Client: Which surface of the target does the binder cover?

Consultant: The nanobody lies across the first strand and neighbouring helix of RaiA, a bacterial ribosome-associated translation inhibitor. Every structure and outcome here is computed, with no experimental confirmation.

Client: The target sequence: MDVRITTRHVSLSDSFAAHATERAHKLAKYEPRLIAVDLIFEDDHGQFSTEARAEVPGIPTLVARATGTSKRKTLDEAMQKLGRRLRRERSKRVDHQAPPSGAVIGE

The starting nanobody, numbered sequentially: EVQLAESGGGLVEPGGSLRLSCAASGRIFSIVFMGWGRQAPGKQRELVATINKRGYTYYVDSVKGRFTISRDNAKNTVYLQMNSLKPEDTAVYYCNALPRVSPNTMRLSWGQGTQVTVSS

This is the structural model for those sequences.
Amino acid sequence: MDVRITTRHVSLSDSFAAHATERAHKLAKYEPRLIAVDLIFEDDHGQFSTEARAEVPGIPTLVARATGTSKRKTLDEAMQKLGRRLRRERSKRVDHQAPPSGAVIGE
Amino acid sequence: EVQLAESGGGLVEPGGSLRLSCAASGRIFSIVFMGWGRQAPGKQRELVATINKRGYTYYVDSVKGRFTISRDNAKNTVYLQMNSLKPEDTAVYYCNALPRVSPNTMRLSWGQGTQVTVSS
Repeated sequence: MDVRITTRHVSLSDSFAAHATERAHKLAKYEPRLIAVDLIFEDDHGQFSTEARAEVPGIPTLVARATGTSKRKTLDEAMQKLGRRLRRERSKRVDHQAPPSGAVIGE
Repeated sequence: EVQLAESGGGLVEPGGSLRLSCAASGRIFSIVFMGWGRQAPGKQRELVATINKRGYTYYVDSVKGRFTISRDNAKNTVYLQMNSLKPEDTAVYYCNALPRVSPNTMRLSWGQGTQVTVSS
């Protein structure tokens, strides 16, 4: 799974960037087919934003955003939102992949 | 571009120990952290441990107290001491690094991997 971190008008400490990468890897628990996570951090005069994007084969890019005054809390909120969306999208796929009646595959 | 080379994998009995090492080479300019991930059969690759330039470490909960990461900044080398190994630790272990690829972009890079097998 690939991870990309982009910053706009904000500097991230090495420890924060490592934490963000670890949070991105934990998203795989919601969707084993997760291939990439992009994290975009922005600071607008003390208002931090985090945009988190997840790439999964066969679905459009999932996006979650959060804003706030704490980099850590804003990251955690965005990742929680993205995790819920990943779980929901996987549930839709699993339901649609349920085996059809035996008449179709009866061989 | 940064190349990562792992070594030290092998077969051990449960309760045994291994030490992995990984050297980074190529154009070494700015690396936010180095670390280790692993991929067990049929599972996604997961992050195991990281260490930044200042020596701060992170470990996934399943290895805390058993694995120790360390780094030699002069050699651009990271080590993973794995003690009290369990069958669940069986995986291909990958070295990783988070280099800066532009002033505002970092992209995670992975090595080729080394097999660790804990037989039960």

Each step changes the parent, the best nanobody so far. Would valine 32 to isoleucine with methionine 106 to leucine alter binding?

Consultant: Yes, it is predicted to be far weaker. Val32 rests against target Asp14, while Met106 touches target Ile5 and pairs backbones with it. The variant has no reliable placement; perhaps the reshaped side chains fit poorly. The parent stays until something beats it.

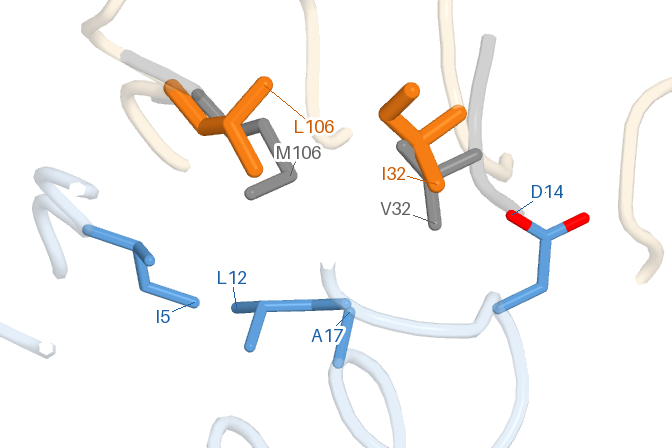
Methionine 106 to leucine and valine 32 to isoleucine, with old side chains gray, new ones orange, and target residues, including Ile5 and Asp14, blue. Here and below, any dashes link polar atoms that lie close in one sampled model; the description keeps to bonds found in a majority of the models.

Client: Is binding preserved with lysine 53 to alanine and leucine 98 to valine?

Consultant: No, predicted binding falls sharply. Alanine cannot make Lys53's salt bridge to target Asp14, and Leu98 grazes target Ile5, Ala17 and Thr21. With the pose uncertain, either change could be responsible.

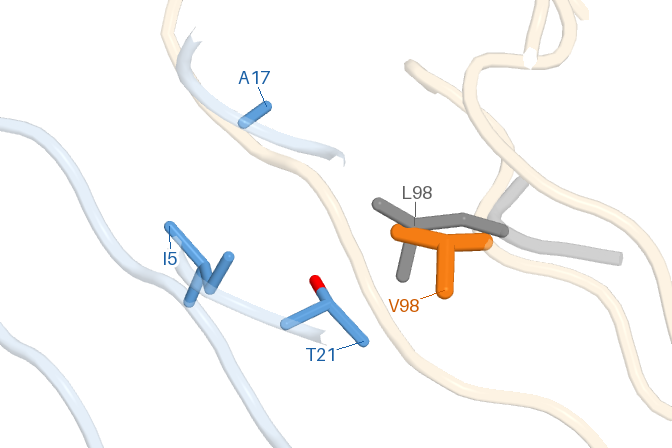
Leucine 98 to valine near target Ile5, Ala17 and Thr21.

Client: Do phenylalanine 33 to leucine, leucine 98 to aspartate and asparagine 104 to aspartate undermine the parent?

Consultant: Yes, severely in the prediction, leaving no credible pose. Phe33, in CDR1, covers target Ala18 and Thr21; Asn104 hydrogen-bonds to target Thr7. Aspartate at 98 may put charge in largely nonpolar surroundings.

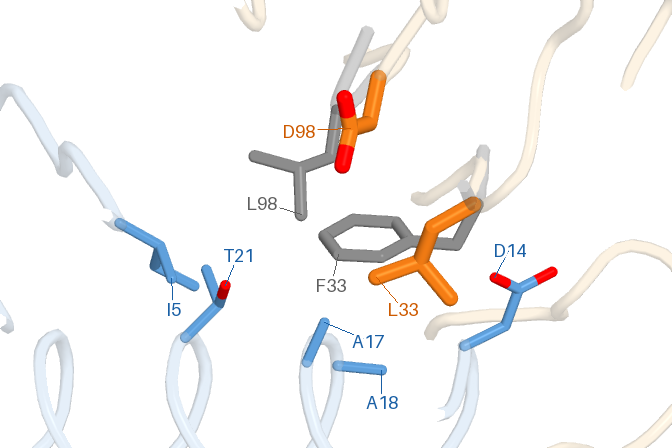
Phenylalanine 33 to leucine and leucine 98 to aspartate, overlaid on the parent's pose near target Ala18 and Thr21.

Client: Would leucine 98 to arginine with leucine 108 to isoleucine bind differently?

Consultant: Yes, much more weakly as modelled, and without a settled position. Leu108 pairs backbones with target Val3 and nestles against Val3, Thr21 and His25, spanning strand and helix. That fit may depend on leucine's shape.

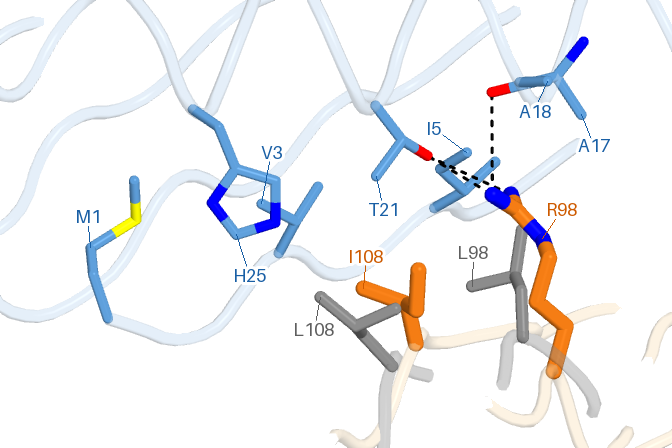
Leucine 108 to isoleucine and leucine 98 to arginine near target Val3, Thr21 and His25.

Client: Does binding survive lysine 53 to aspartate with threonine 105 to serine?

Consultant: Predicted binding is reduced, and the placement is unclear. Aspartate could repel target Asp14 where lysine attracts it, while serine trims a side chain lying against target Arg4.

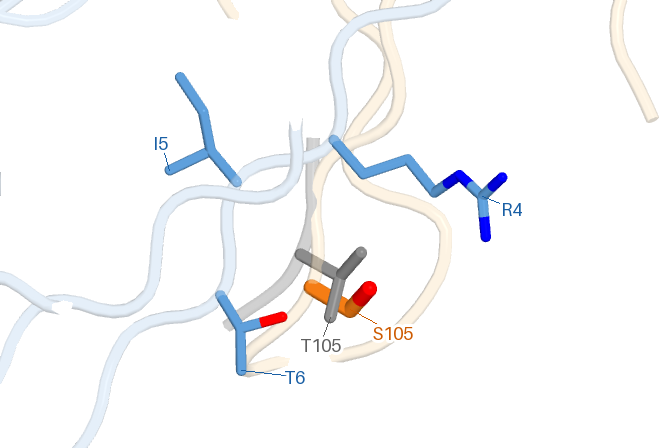
Threonine 105 to serine beside target Arg4.

Client: Do phenylalanine 33 to glycine and leucine 98 to valine weaken the parent?

Consultant: Yes, greatly by prediction, with no dependable pose. Both remove nonpolar bulk near target Thr21, which plausibly leaves the helix poorly covered.

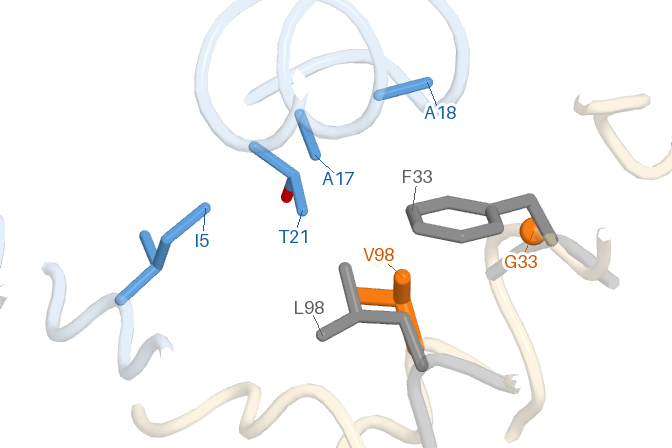
Phenylalanine 33 to glycine and leucine 98 to valine near target Ala18 and Thr21.

Client: Would valine 32 to tyrosine with leucine 98 to tyrosine make a difference?

Consultant: Yes, expected binding is far weaker. The rings might crowd target Asp14 and Ala17, though no trustworthy pose is available to confirm that.

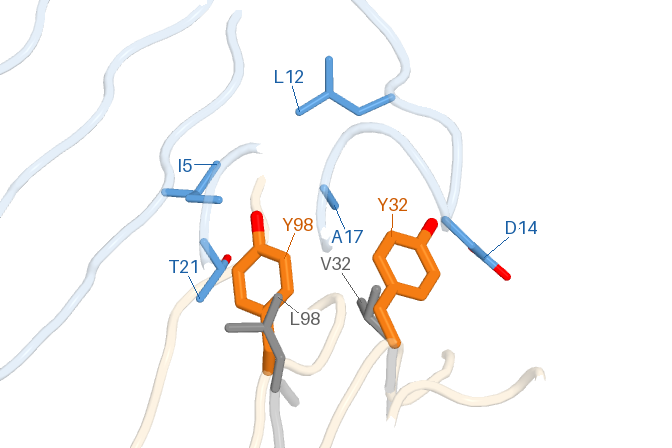
Leucine 98 to tyrosine and valine 32 to tyrosine near target Asp14 and Ala17.

Client: Is binding retained with valine 32 to glycine and asparagine 104 to leucine?

Consultant: No, it is predicted to decline, and the arrangement is uncertain. Glycine lacks the side chain that meets target Asp14, and leucine's side chain cannot hydrogen-bond to target Thr7.

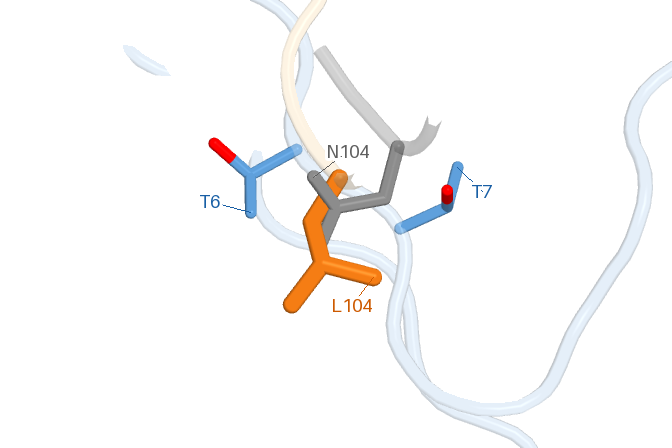
Asparagine 104 to leucine beside target Thr6 and Thr7.

Client: Do valine 32 to methionine, leucine 98 to aspartate and methionine 106 to glutamate compromise the parent?

Consultant: Yes, heavily in the model, which cannot place the variant. Two acids replace greasy side chains near target Ile5, and burying charge there is probably costly.

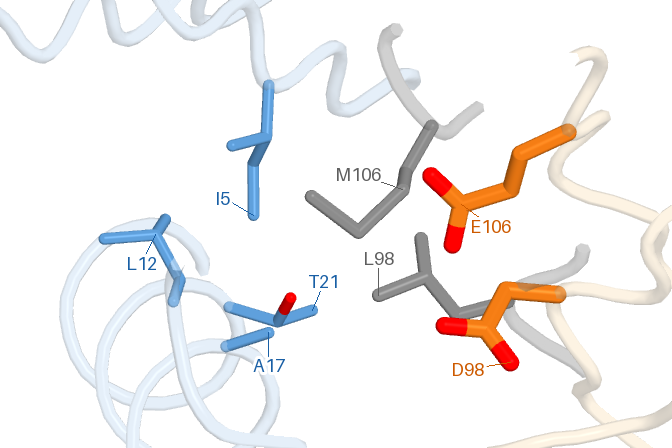
Methionine 106 to glutamate and leucine 98 to aspartate, overlaid on the parent's pose near target Ile5.

Client: Would leucine 98 to valine with asparagine 104 to arginine shift binding?

Consultant: Yes, far downward in the prediction, with the pose unresolved. Arginine brings bulk and charge beside target Thr7, but valine 98 appears in other poor variants, so arginine may not be responsible.

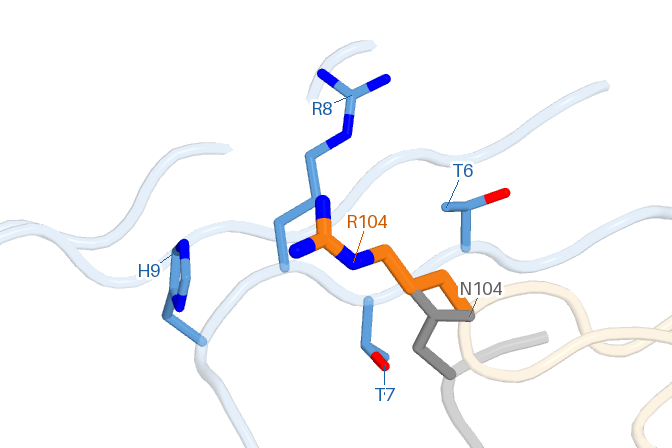
Asparagine 104 to arginine near target Thr7, Arg8 and His9.

Client: Is binding preserved with tyrosine 58 to tryptophan, leucine 98 to histidine and leucine 108 to tyrosine?

Consultant: No, computed binding drops steeply, with no convincing pose. Tyr58, in CDR2, touches and hydrogen-bonds to target Glu22. Tryptophan lacks its hydroxyl, and rings may not fit where the leucines sit.

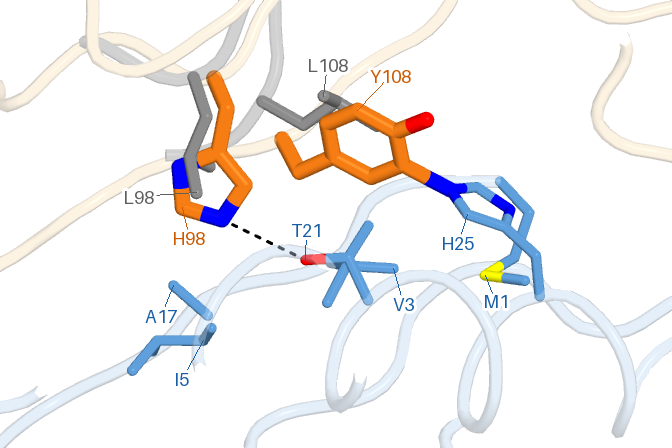
Leucine 108 to tyrosine and leucine 98 to histidine near target Val3, Ile5 and Thr21.

Client: Do arginine 100 to phenylalanine, threonine 105 to asparagine and leucine 108 to valine undercut the parent?

Consultant: Yes, predicted binding is much weaker and the placement doubtful. Arg100 has no stable target contact, Thr105 meets target Arg4, and valine may be too short to span target Val3 and His25.

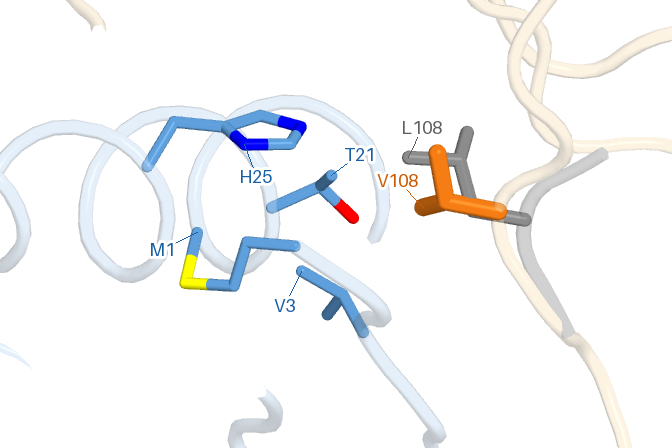
Leucine 108 to valine near target Val3, Thr21 and His25.

Client: Would tyrosine 58 to asparagine with proline 103 to glutamate bind any differently?

Consultant: Yes, more strongly by prediction, so this becomes the parent. Asn58 keeps the hydrogen bond to target Glu22 without the ring's packing. Position 103 has no lasting contact before or after, and Asn104 loses its side-chain bond to target Thr7's backbone. These contacts don't explain the gain.

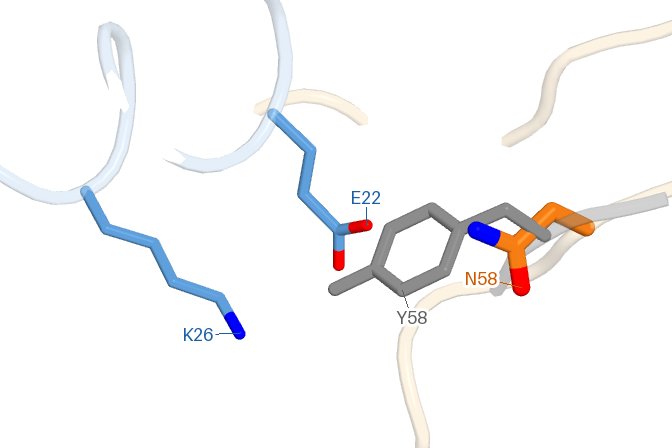
Tyrosine 58 to asparagine near target Glu22 and Lys26.

Client: Is binding maintained with asparagine 52 to aspartate and lysine 53 to arginine?

Consultant: Maintained and improved in the prediction, and both changes carry forward. In this parent, Lys53 no longer holds target Asp14 steadily, and Asn52 only brushes it. Arg53 restores the salt bridge, perhaps through its longer reach. Asp52 sits against that aspartate despite their like charges, which the arginine may offset.

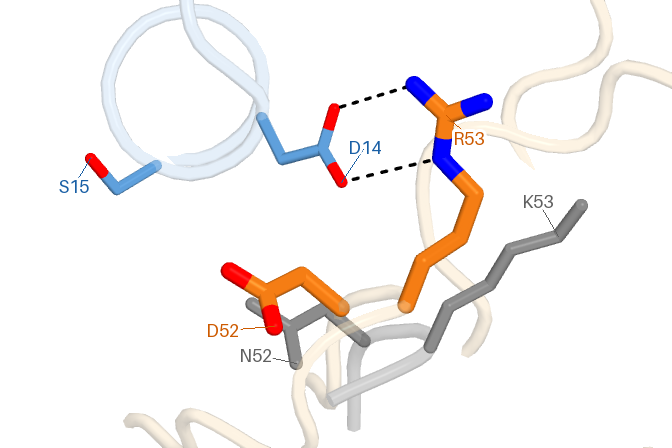
Asparagine 52 to aspartate and lysine 53 to arginine beside target Asp14 and Ser15.

Client: Do arginine 100 to leucine, asparagine 104 to threonine and arginine 107 to glutamate undermine the parent?

Consultant: No, they are predicted to build on it, giving a new parent. Arg107 sits near the like-charged target Arg4, whereas Glu107 lies against it in a salt bridge. Thr104 keeps the backbone bonds to target Thr7 but drops the side-chain bond that Asn104 has regained. Position 100 still lacks steady contact, and Arg53 adds a backbone hydrogen bond to target Asp14. The charge reversal is a plausible cause, though never tested alone.

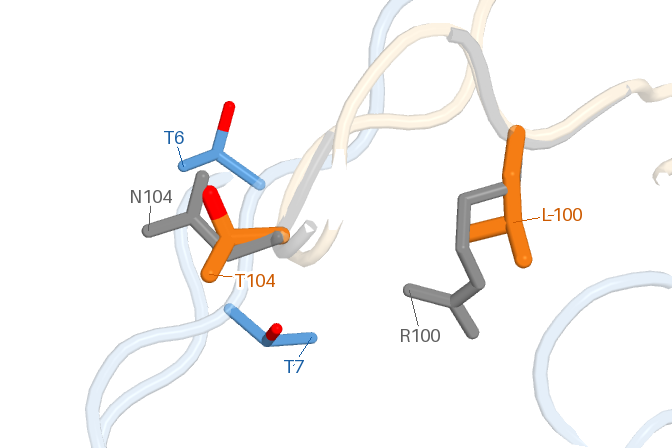
Asparagine 104 to threonine and arginine 100 to leucine, with target Thr6 and Thr7.

Client: Would phenylalanine 33 to valine with threonine 105 to isoleucine affect binding?

Consultant: Yes, modelled binding is weaker, so the parent stays. Val33 reaches target Ala18 but loses Thr21, while Ile105 still meets target Arg4. Binder Arg45 gains a hydrogen bond to target His25, but Gln44, Leu47 and Thr104 each lose a contact, with target Ala28, Thr21 and Thr7 respectively. Without the ring, the binder may sit differently.

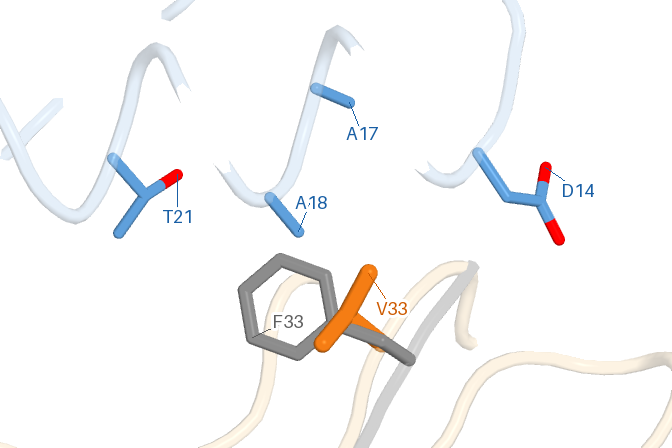
Phenylalanine 33 to valine near target Ala18 and Thr21.

Client: Is binding preserved with arginine 53 to asparagine, glutamate 107 to tryptophan and leucine 108 to tryptophan?

Consultant: No, predicted binding collapses, with no reliable pose. Neutral residues cannot form the salt bridges to target Asp14 and Arg4, and tryptophan may overfill Leu108's space.

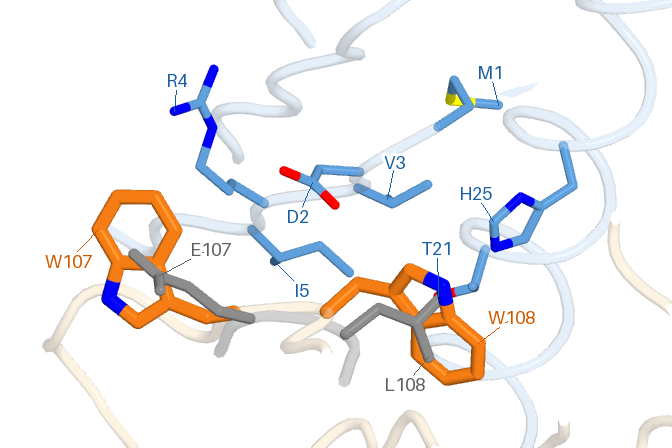
Leucine 108 to tryptophan and glutamate 107 to tryptophan near target Val3, Arg4 and His25.

Client: Which design comes out best?

Consultant: The one carrying Asp52, Arg53, Asn58, Leu100, Glu103, Thr104 and Glu107. It is predicted to bind far better than the start, with a confidently modelled interface.

Its sequence: EVQLAESGGGLVEPGGSLRLSCAASGRIFSIVFMGWGRQAPGKQRELVATIDRRGYTNYVDSVKGRFTISRDNAKNTVYLQMNSLKPEDTAVYYCNALPLVSETTMELSWGQGTQVTVSS

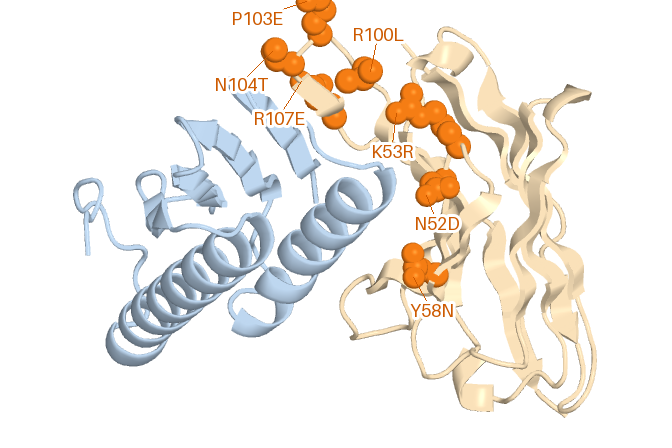
The final complex, with the target pale blue, the binder pale orange and changed side chains as orange spheres.

Client: What does this target want from a binder?

Consultant: The predictions favor a CDR3 that pairs backbones along the target's strand: Thr104 with target Thr7, Met106 with target Ile5, and Leu108 with target Val3. They favor opposite charges, with Arg53 facing target Asp14 and Glu107 facing target Arg4. Over the helix they favor nonpolar cover from binder Val32, Phe33 and Leu108, joined by framework Leu47 and Trp110 at target His25, while Gln44 hydrogen-bonds to the backbone of target Ala28 and Lys29.

They argue against shrinking Phe33, placing acids near target Ile5, or replacing Leu98 or Leu108. Every variant altering either leucine fares far worse, although Leu98's contact is light. Since changes always come in groups, these single-position lessons remain inferences.